Side-chain variants of a minibinder against a GNAT family acetyltransferase

Target acetyltransferase: MTQLQTVPKIMKVQLHQIEQAVDFAMRVRREVFPMMNHEQIPADLMQFREHYMETAGAVFLVAVTEEGGIVGSIGTLPYDGRIQMIEGRYPDQSAAEIVKCYVDPAYRRYGIGSLLVKELERVVREMPYTMLYLHTHRFLPGAVDFWERQGFTIVTEEHNEWQIVHMEKPAEK

Starting 67-residue minibinder: GEDDNMFILDYDDIFSKNYFPNMKKLKLYIQAVREIYKEEGKNVDFKKANKRFRELLIKAGLIKEEQ

The predicted pose of the binder on its target:
Amino acid sequence: MTQLQTVPKIMKVQLHQIEQAVDFAMRVRREVFPMMNHEQIPADLMQFREHYMETAGAVFLVAVTEEGGIVGSIGTLPYDGRIQMIEGRYPDQSAAEIVKCYVDPAYRRYGIGSLLVKELERVVREMPYTMLYLHTHRFLPGAVDFWERQGFTIVTEEHNEWQIVHMEKPAEK
Amino acid sequence: GEDDNMFILDYDDIFSKNYFPNMKKLKLYIQAVREIYKEEGKNVDFKKANKRFRELLIKAGLIKEEQ
Repeated sequence: MTQLQTVPKIMKVQLHQIEQAVDFAMRVRREVFPMMNHEQIPADLMQFREHYMETAGAVFLVAVTEEGGIVGSIGTLPYDGRIQMIEGRYPDQSAAEIVKCYVDPAYRRYGIGSLLVKELERVVREMPYTMLYLHTHRFLPGAVDFWERQGFTIVTEEHNEWQIVHMEKPAEK
Repeated sequence: GEDDNMFILDYDDIFSKNYFPNMKKLKLYIQAVREIYKEEGKNVDFKKANKRFRELLIKAGLIKEEQ
């Protein structure tokens, strides 16, 4: 059933696709993060247009099949400095924070995640960021390895129950 | 990467009052992933991990079996 015959198109989300993109993200979140509470939609997805289409330096990309279905997403927002563990590291919104990086589990093994990251880096290159920033978790199978393969390096780790790994990559110009 | 287990959990999702998980559930999820990893190595299948997690939740009395 996952017969992906052609490489999906990576594109900026369009206004008519917002509901589809939010629905996709919430479906994947429920499957990948079953330990989280999913009764409420996150603020950035609830106010999608404001956060991803009307904010300078923000973008939301989707991977779309020939049939028009969304099978992947990746977003970025200007990092606002809120995380205490990395306080002061990215002043003046100098980092693009990668968020909502999701691939439909039925479509893994087609390299969609790498395509999404590559296109996001291309888009961000035209913006005034000096760094790409993200966090992930040691307990998520393969996640740190994936981001290291994309050229990200570990900044620091939080040795708490969430096993948070903070990672960065210079934004190339 | 055909075996991309890429994922990003938004930092605010973890620590938001609206999304803060029961820490027992987090520990059971981590346990489920470790059990599958021990059985299958670094190619952990999220569907299998989630199934194991659900079994552990039922055993711990945190959820009921679905019909």

At the site, a binder loop spanning Met6 to Leu9 lies against target Phe33, Cys101, Tyr102 and Trp147. The binder's first helix meets target Arg29, Arg82 and Glu158, while its second and third helices cover target Pro34, Met35, Phe139 and Pro141. All structures and binding effects are computed, not measured. Each step is compared with the baseline, the best design so far.

Step 1 changes Met23 to Trp in the second helix and Phe46 to Tyr in the third. This variant is predicted to bind about as well as the baseline. Tyr46 hydrogen-bonds to target Glu31, but Trp23 largely gives up methionine's packing against target Glu161. The effects may offset each other, and neither edit is kept.

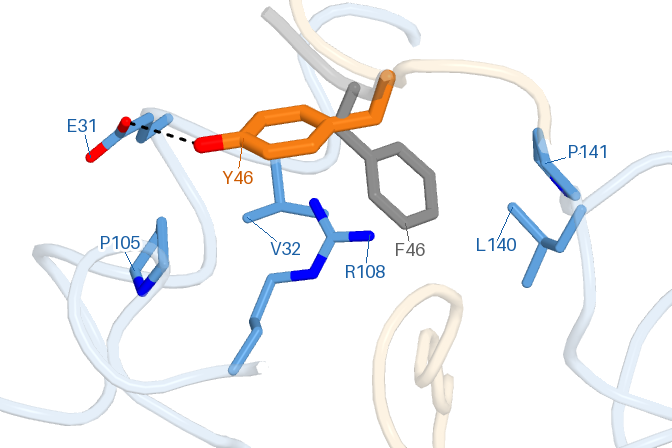
Phe46 to Tyr, with the old side chain gray, the new one orange and target residues, including Glu31, Val32 and Arg108, blue. Each close-up shows one of several predicted models, with close polar atoms joined by dashes; the discussion ignores those that don't recur across predictions.

Step 2 changes Asp12 to Asn in the first helix, which does essentially nothing to predicted binding. The neutral amide forfeits the salt bridge to target Arg82, suggesting that this pair contributes little. Asp12 stays.

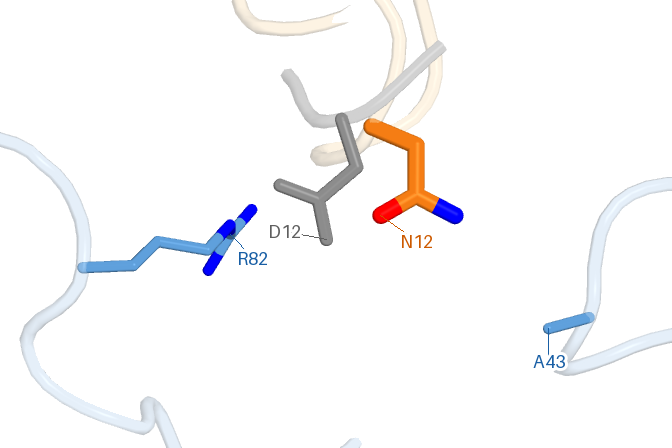
Asp12 to Asn beside target Ala43 and Arg82.

Step 3 changes Asp13 to Glu in the same helix, and the model predicts a stronger interface. Longer by a methylene, glutamate keeps the salt bridge to target Arg29 and also reaches target Pro42. Elsewhere, binder Asp4 gains hydrogen bonds to the backbone of target Gly111 and Ile112. Both changes may contribute, and Glu13 enters the baseline.

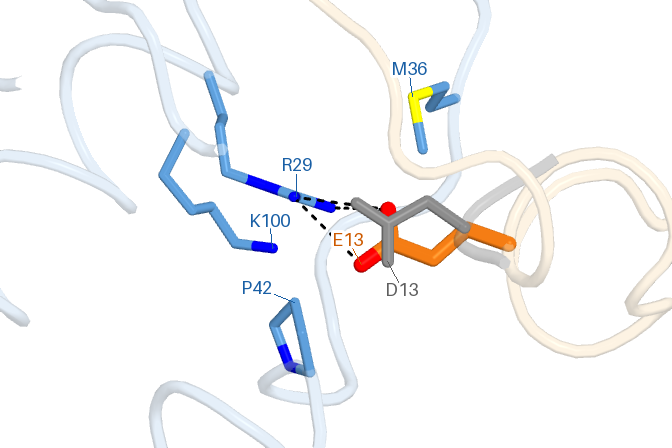
Asp13 to Glu beside target Arg29 and Pro42.

Step 4 changes Ile8 to Ser in the loop, giving an equally effective predicted binder. Isoleucine sits among target Ile98, Cys101, Leu134 and Trp147, whereas serine only grazes its surroundings. That hydrophobic packing appears dispensable, but the baseline is unchanged.

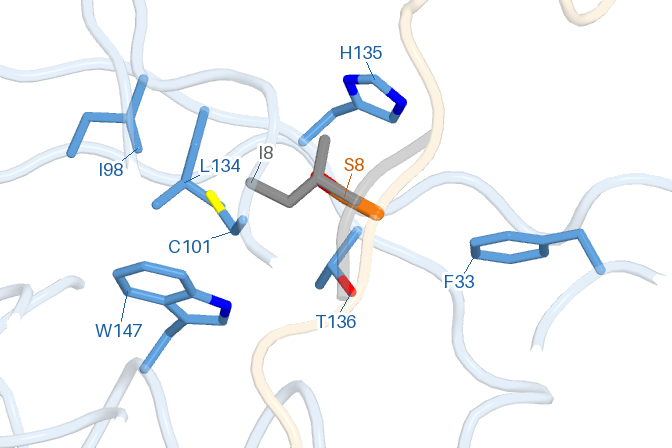
Ile8 to Ser among target Ile98, Cys101, Leu134 and Trp147.

Step 5 changes Ile8 to Ala and Phe53 to Gly, and the computed effect is reduced binding. Ala8 makes only glancing contacts, and the third helix loses the ring that rests on target Pro34 and Met35. Because a small residue is tolerated at position 8, Gly53 is the likelier cause, although neither edit is tested alone. Both are dropped.

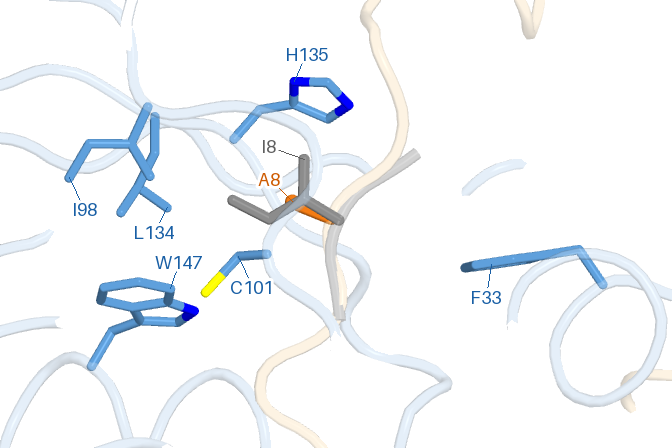
Ile8 to Ala among target Ile98, Cys101 and Trp147.

Step 6 combines Ile8 to Ser with Asn18 to Lys, and the modelled interface strengthens. In place of isoleucine's packing, Ser8 now hydrogen-bonds to the backbone of target Lys100 and Cys101. In the loop after the first helix, Lys18 hydrogen-bonds to target Gln40 and, through its backbone, to target Asn37, both of which Asn18 only brushes. Serine alone is neutral, so the gain seems to need Lys18, possibly in cooperation with it. Both edits are carried forward.

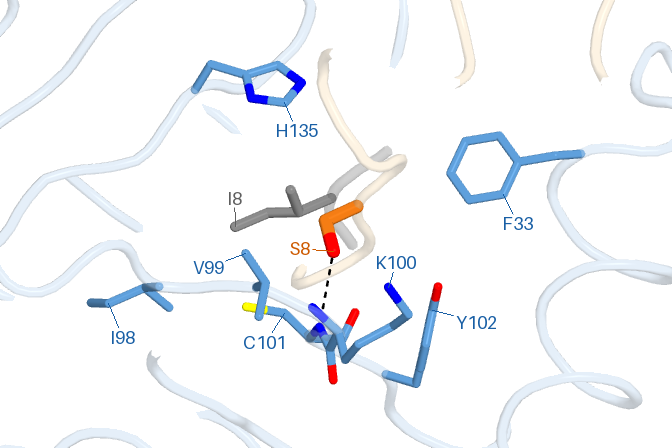
Ile8 to Ser beside target Lys100, Cys101 and Tyr102.

Step 7 changes Tyr11 to Phe in the first helix, yielding a weaker predicted binder. The ring still lies against target Ile83, His135 and Ile164, but the hydrogen bond to target Glu158 is gone. The hydroxyl therefore appears to matter, and Tyr11 stays.

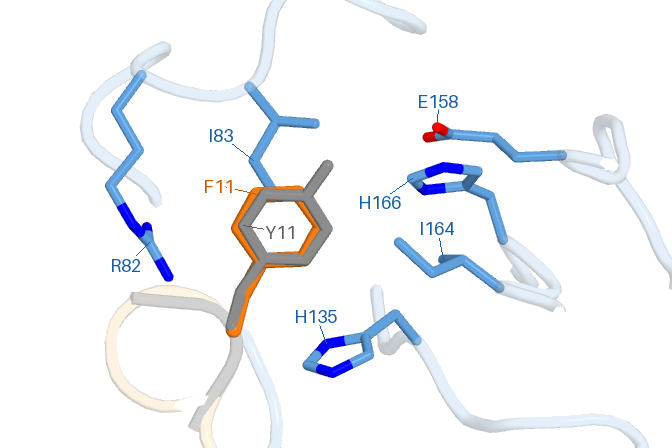
Tyr11 to Phe among target Ile83, His135, Glu158 and Ile164.

Step 8 makes two loop edits, Asp4 to Leu and Phe20 to Trp, whose computed effect is to reduce binding sharply. Asp4 hydrogen-bonds to the backbone of target Gly111, Ile112 and Gly113 at the start of a helix, a setting that typically suits a carboxylate. Leucine loses these bonds, while Trp20 keeps phenylalanine's contacts with target Met36 and Trp162 and adds Met35. This points to Leu4 without isolating it, and neither edit is kept.

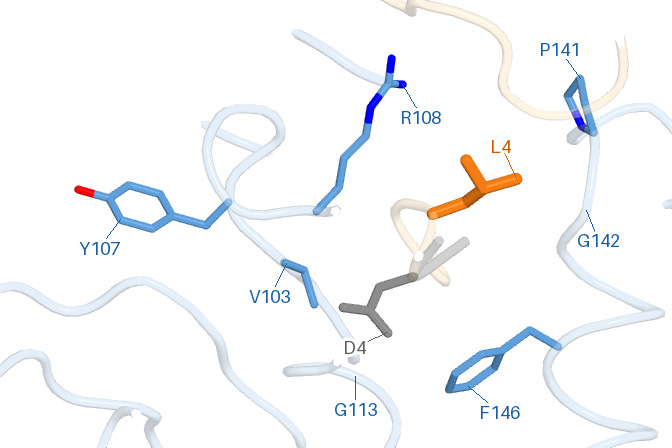
Asp4 to Leu near target Val103, Arg108 and Gly113.

Step 9 changes Tyr11 to Arg, and the model predicts a far weaker interface. Arginine could in principle pair with target Glu158, yet it settles against no target residue, losing both the ring packing and the hydrogen bond. The baseline stands.

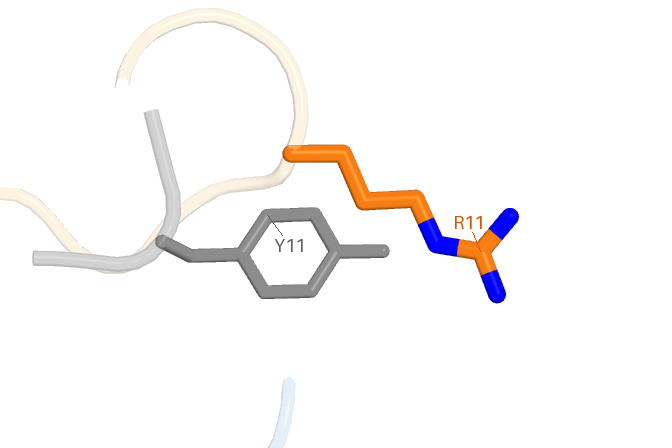
Tyr11 to Arg, with the old binder laid onto the new pose and no target residue near enough to draw.

Step 10 changes Phe46 to Tyr alone, producing a stronger predicted binder. The ring stays on target Val32 and leaves target Arg108, without the hydrogen bond seen in step 1, so its own contacts do not explain the gain. The benefit may be indirect, as binder Met6, Phe7 and Lys47 pick up contacts with target Val103, Tyr102 and Glu31, respectively. Tyr46 joins the baseline.

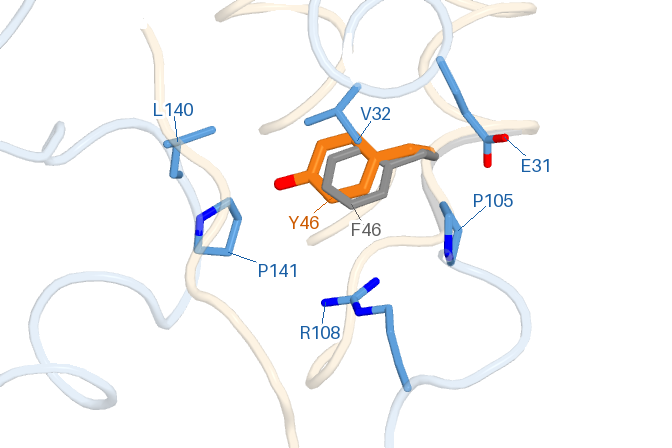
Phe46 to Tyr near target Glu31, Val32 and Arg108.

Step 11 changes Lys25 to Tyr in the second helix, with essentially no effect on predicted binding. Either side chain merely skims target Met35, consistent with a peripheral position. Lys25 stays.

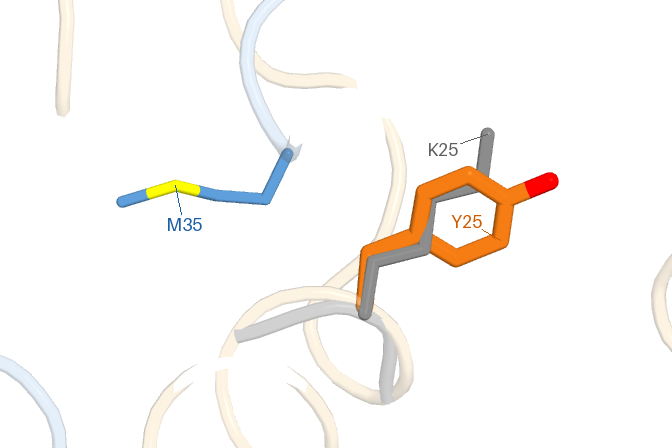
Lys25 to Tyr near target Met35.

Step 12 changes Tyr11 to Leu, and the modelled interface weakens greatly. Leucine still touches target Ile83 and His135 but loses Ile164 and the bond to Glu158. Hydrophobicity alone seems unable to replace tyrosine's reach and polar tip, and the edit is dropped.

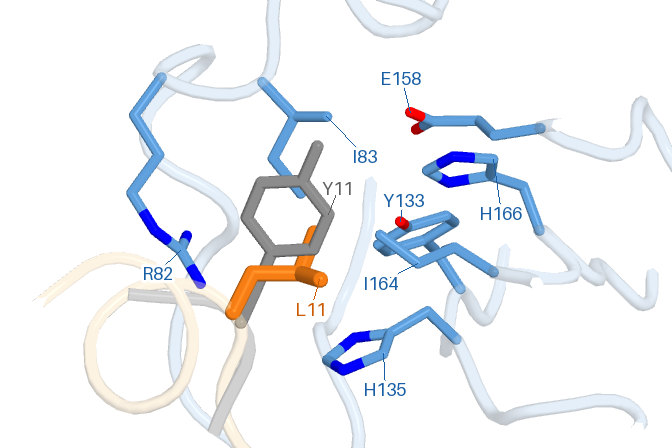
Tyr11 to Leu among target Ile83, His135, Glu158 and Ile164.

Step 13 changes Gly1 to Tyr and Glu13 to Tyr, and the variant is predicted to be a much weaker binder. At the previously loose N-terminus, Tyr1 gains a backbone hydrogen bond to target Arg149, but Tyr13 loses the salt bridge to target Arg29 and the contact with Pro42. The binder also shifts, breaking bonds made by its Ser8. The lost charge is a plausible cause, though the edits are not separated. Neither is kept.

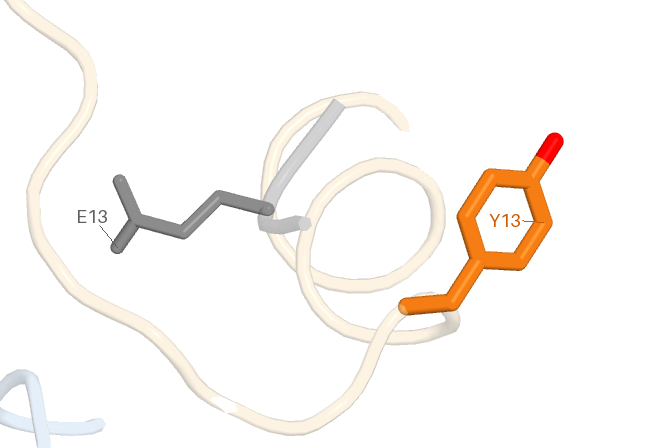
Glu13 to Tyr, with the old binder laid onto the new pose and no target residue near enough to draw.

Step 14 changes Glu2 to Asp, which does essentially nothing to computed binding. Both acids sit only loosely by target Arg108 and Arg109, so side-chain length probably matters little in this tail. Glu2 stays.

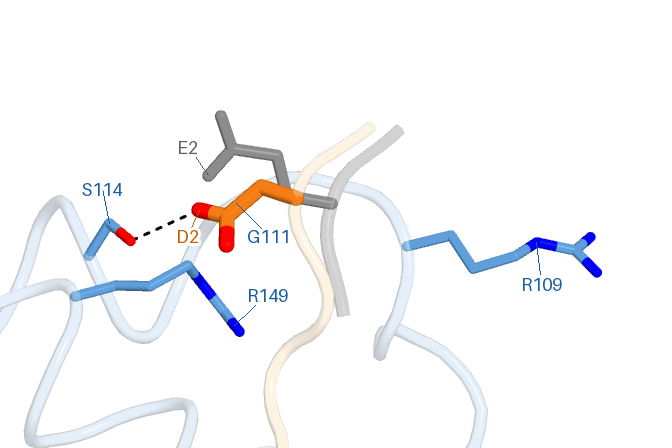
Glu2 to Asp near target Arg109, Gly111 and Arg149.

Step 15 changes Asp10 to Trp and Tyr37 to Ile, and the model predicts a greatly weakened interface. Just before the first helix, Trp10 trades the salt bridge with target Lys100 for packing against target Asp44, Leu77 and Arg82. In the second helix, Ile37 loses tyrosine's contact with target Pro141. Binder Ser8 also loses hydrogen bonds. Either edit could be responsible, and both are dropped.

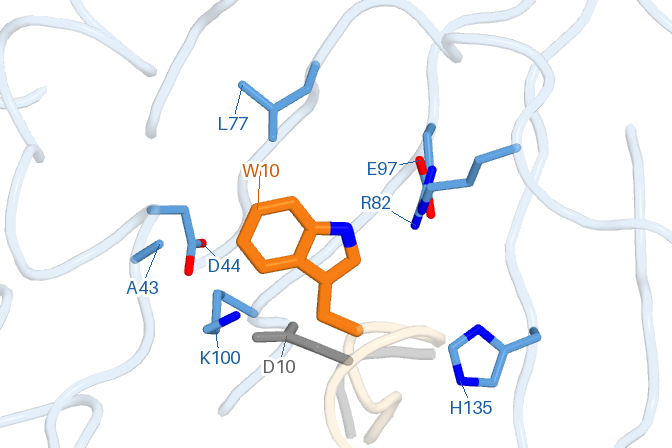
Asp10 to Trp among target Asp44, Leu77, Arg82 and Lys100.

Step 16 changes Phe7 to Ala and Asp10 to Glu, giving a far weaker predicted binder. Without the ring, loop position 7 no longer reaches target Val28, Val32 or Arg108. Glu10 keeps the salt bridge to target Lys100 but now approaches target Glu97 as well as Asp44. Lost packing and added repulsion may both count, and neither edit is kept.

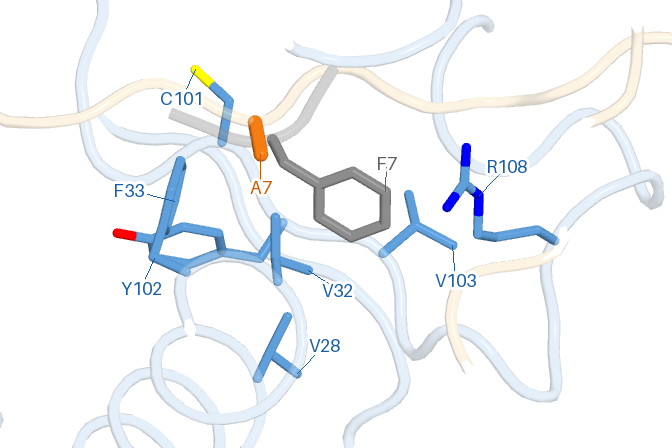
Phe7 to Ala among target Val28, Val32, Phe33 and Tyr102.

The best design is the baseline set in step 10, carrying Ile8 to Ser, Asp13 to Glu, Asn18 to Lys and Phe46 to Tyr. It is predicted to bind far better than the starting design, and its interface is modelled with confidence.

Its sequence is: GEDDNMFSLDYDEIFSKKYFPNMKKLKLYIQAVREIYKEEGKNVDYKKANKRFRELLIKAGLIKEEQ

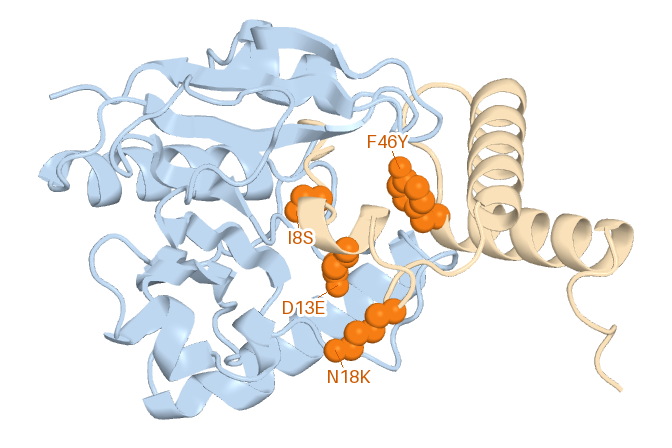
The whole final complex, with the target pale blue, the binder pale orange and side chains that differ from the start as orange spheres.

Against this target, the predictions favor a binder loop that mixes polar anchors with hydrophobic packing. Asp4 and Ser8 bond to the target backbone, Met6, Phe7 and Leu9 supply nonpolar bulk, and the short acid Asp10 pairs with target Lys100. In the first helix they favor Tyr11, with both ring and hydroxyl, and Glu13, an acid long enough to engage target Arg29 and Pro42. Further along, they favor Lys18 by target Gln40, Tyr46 on target Val32, and rings at positions 37 and 53 over target prolines.

The clearest predicted liability is replacing Tyr11. Removing the acids at binder positions 4, 10 and 13 or the rings at 7, 37 and 53 also looks unfavorable, although that evidence comes from paired edits. Binder positions 2, 12 and 25 appear to tolerate the substitutions tried.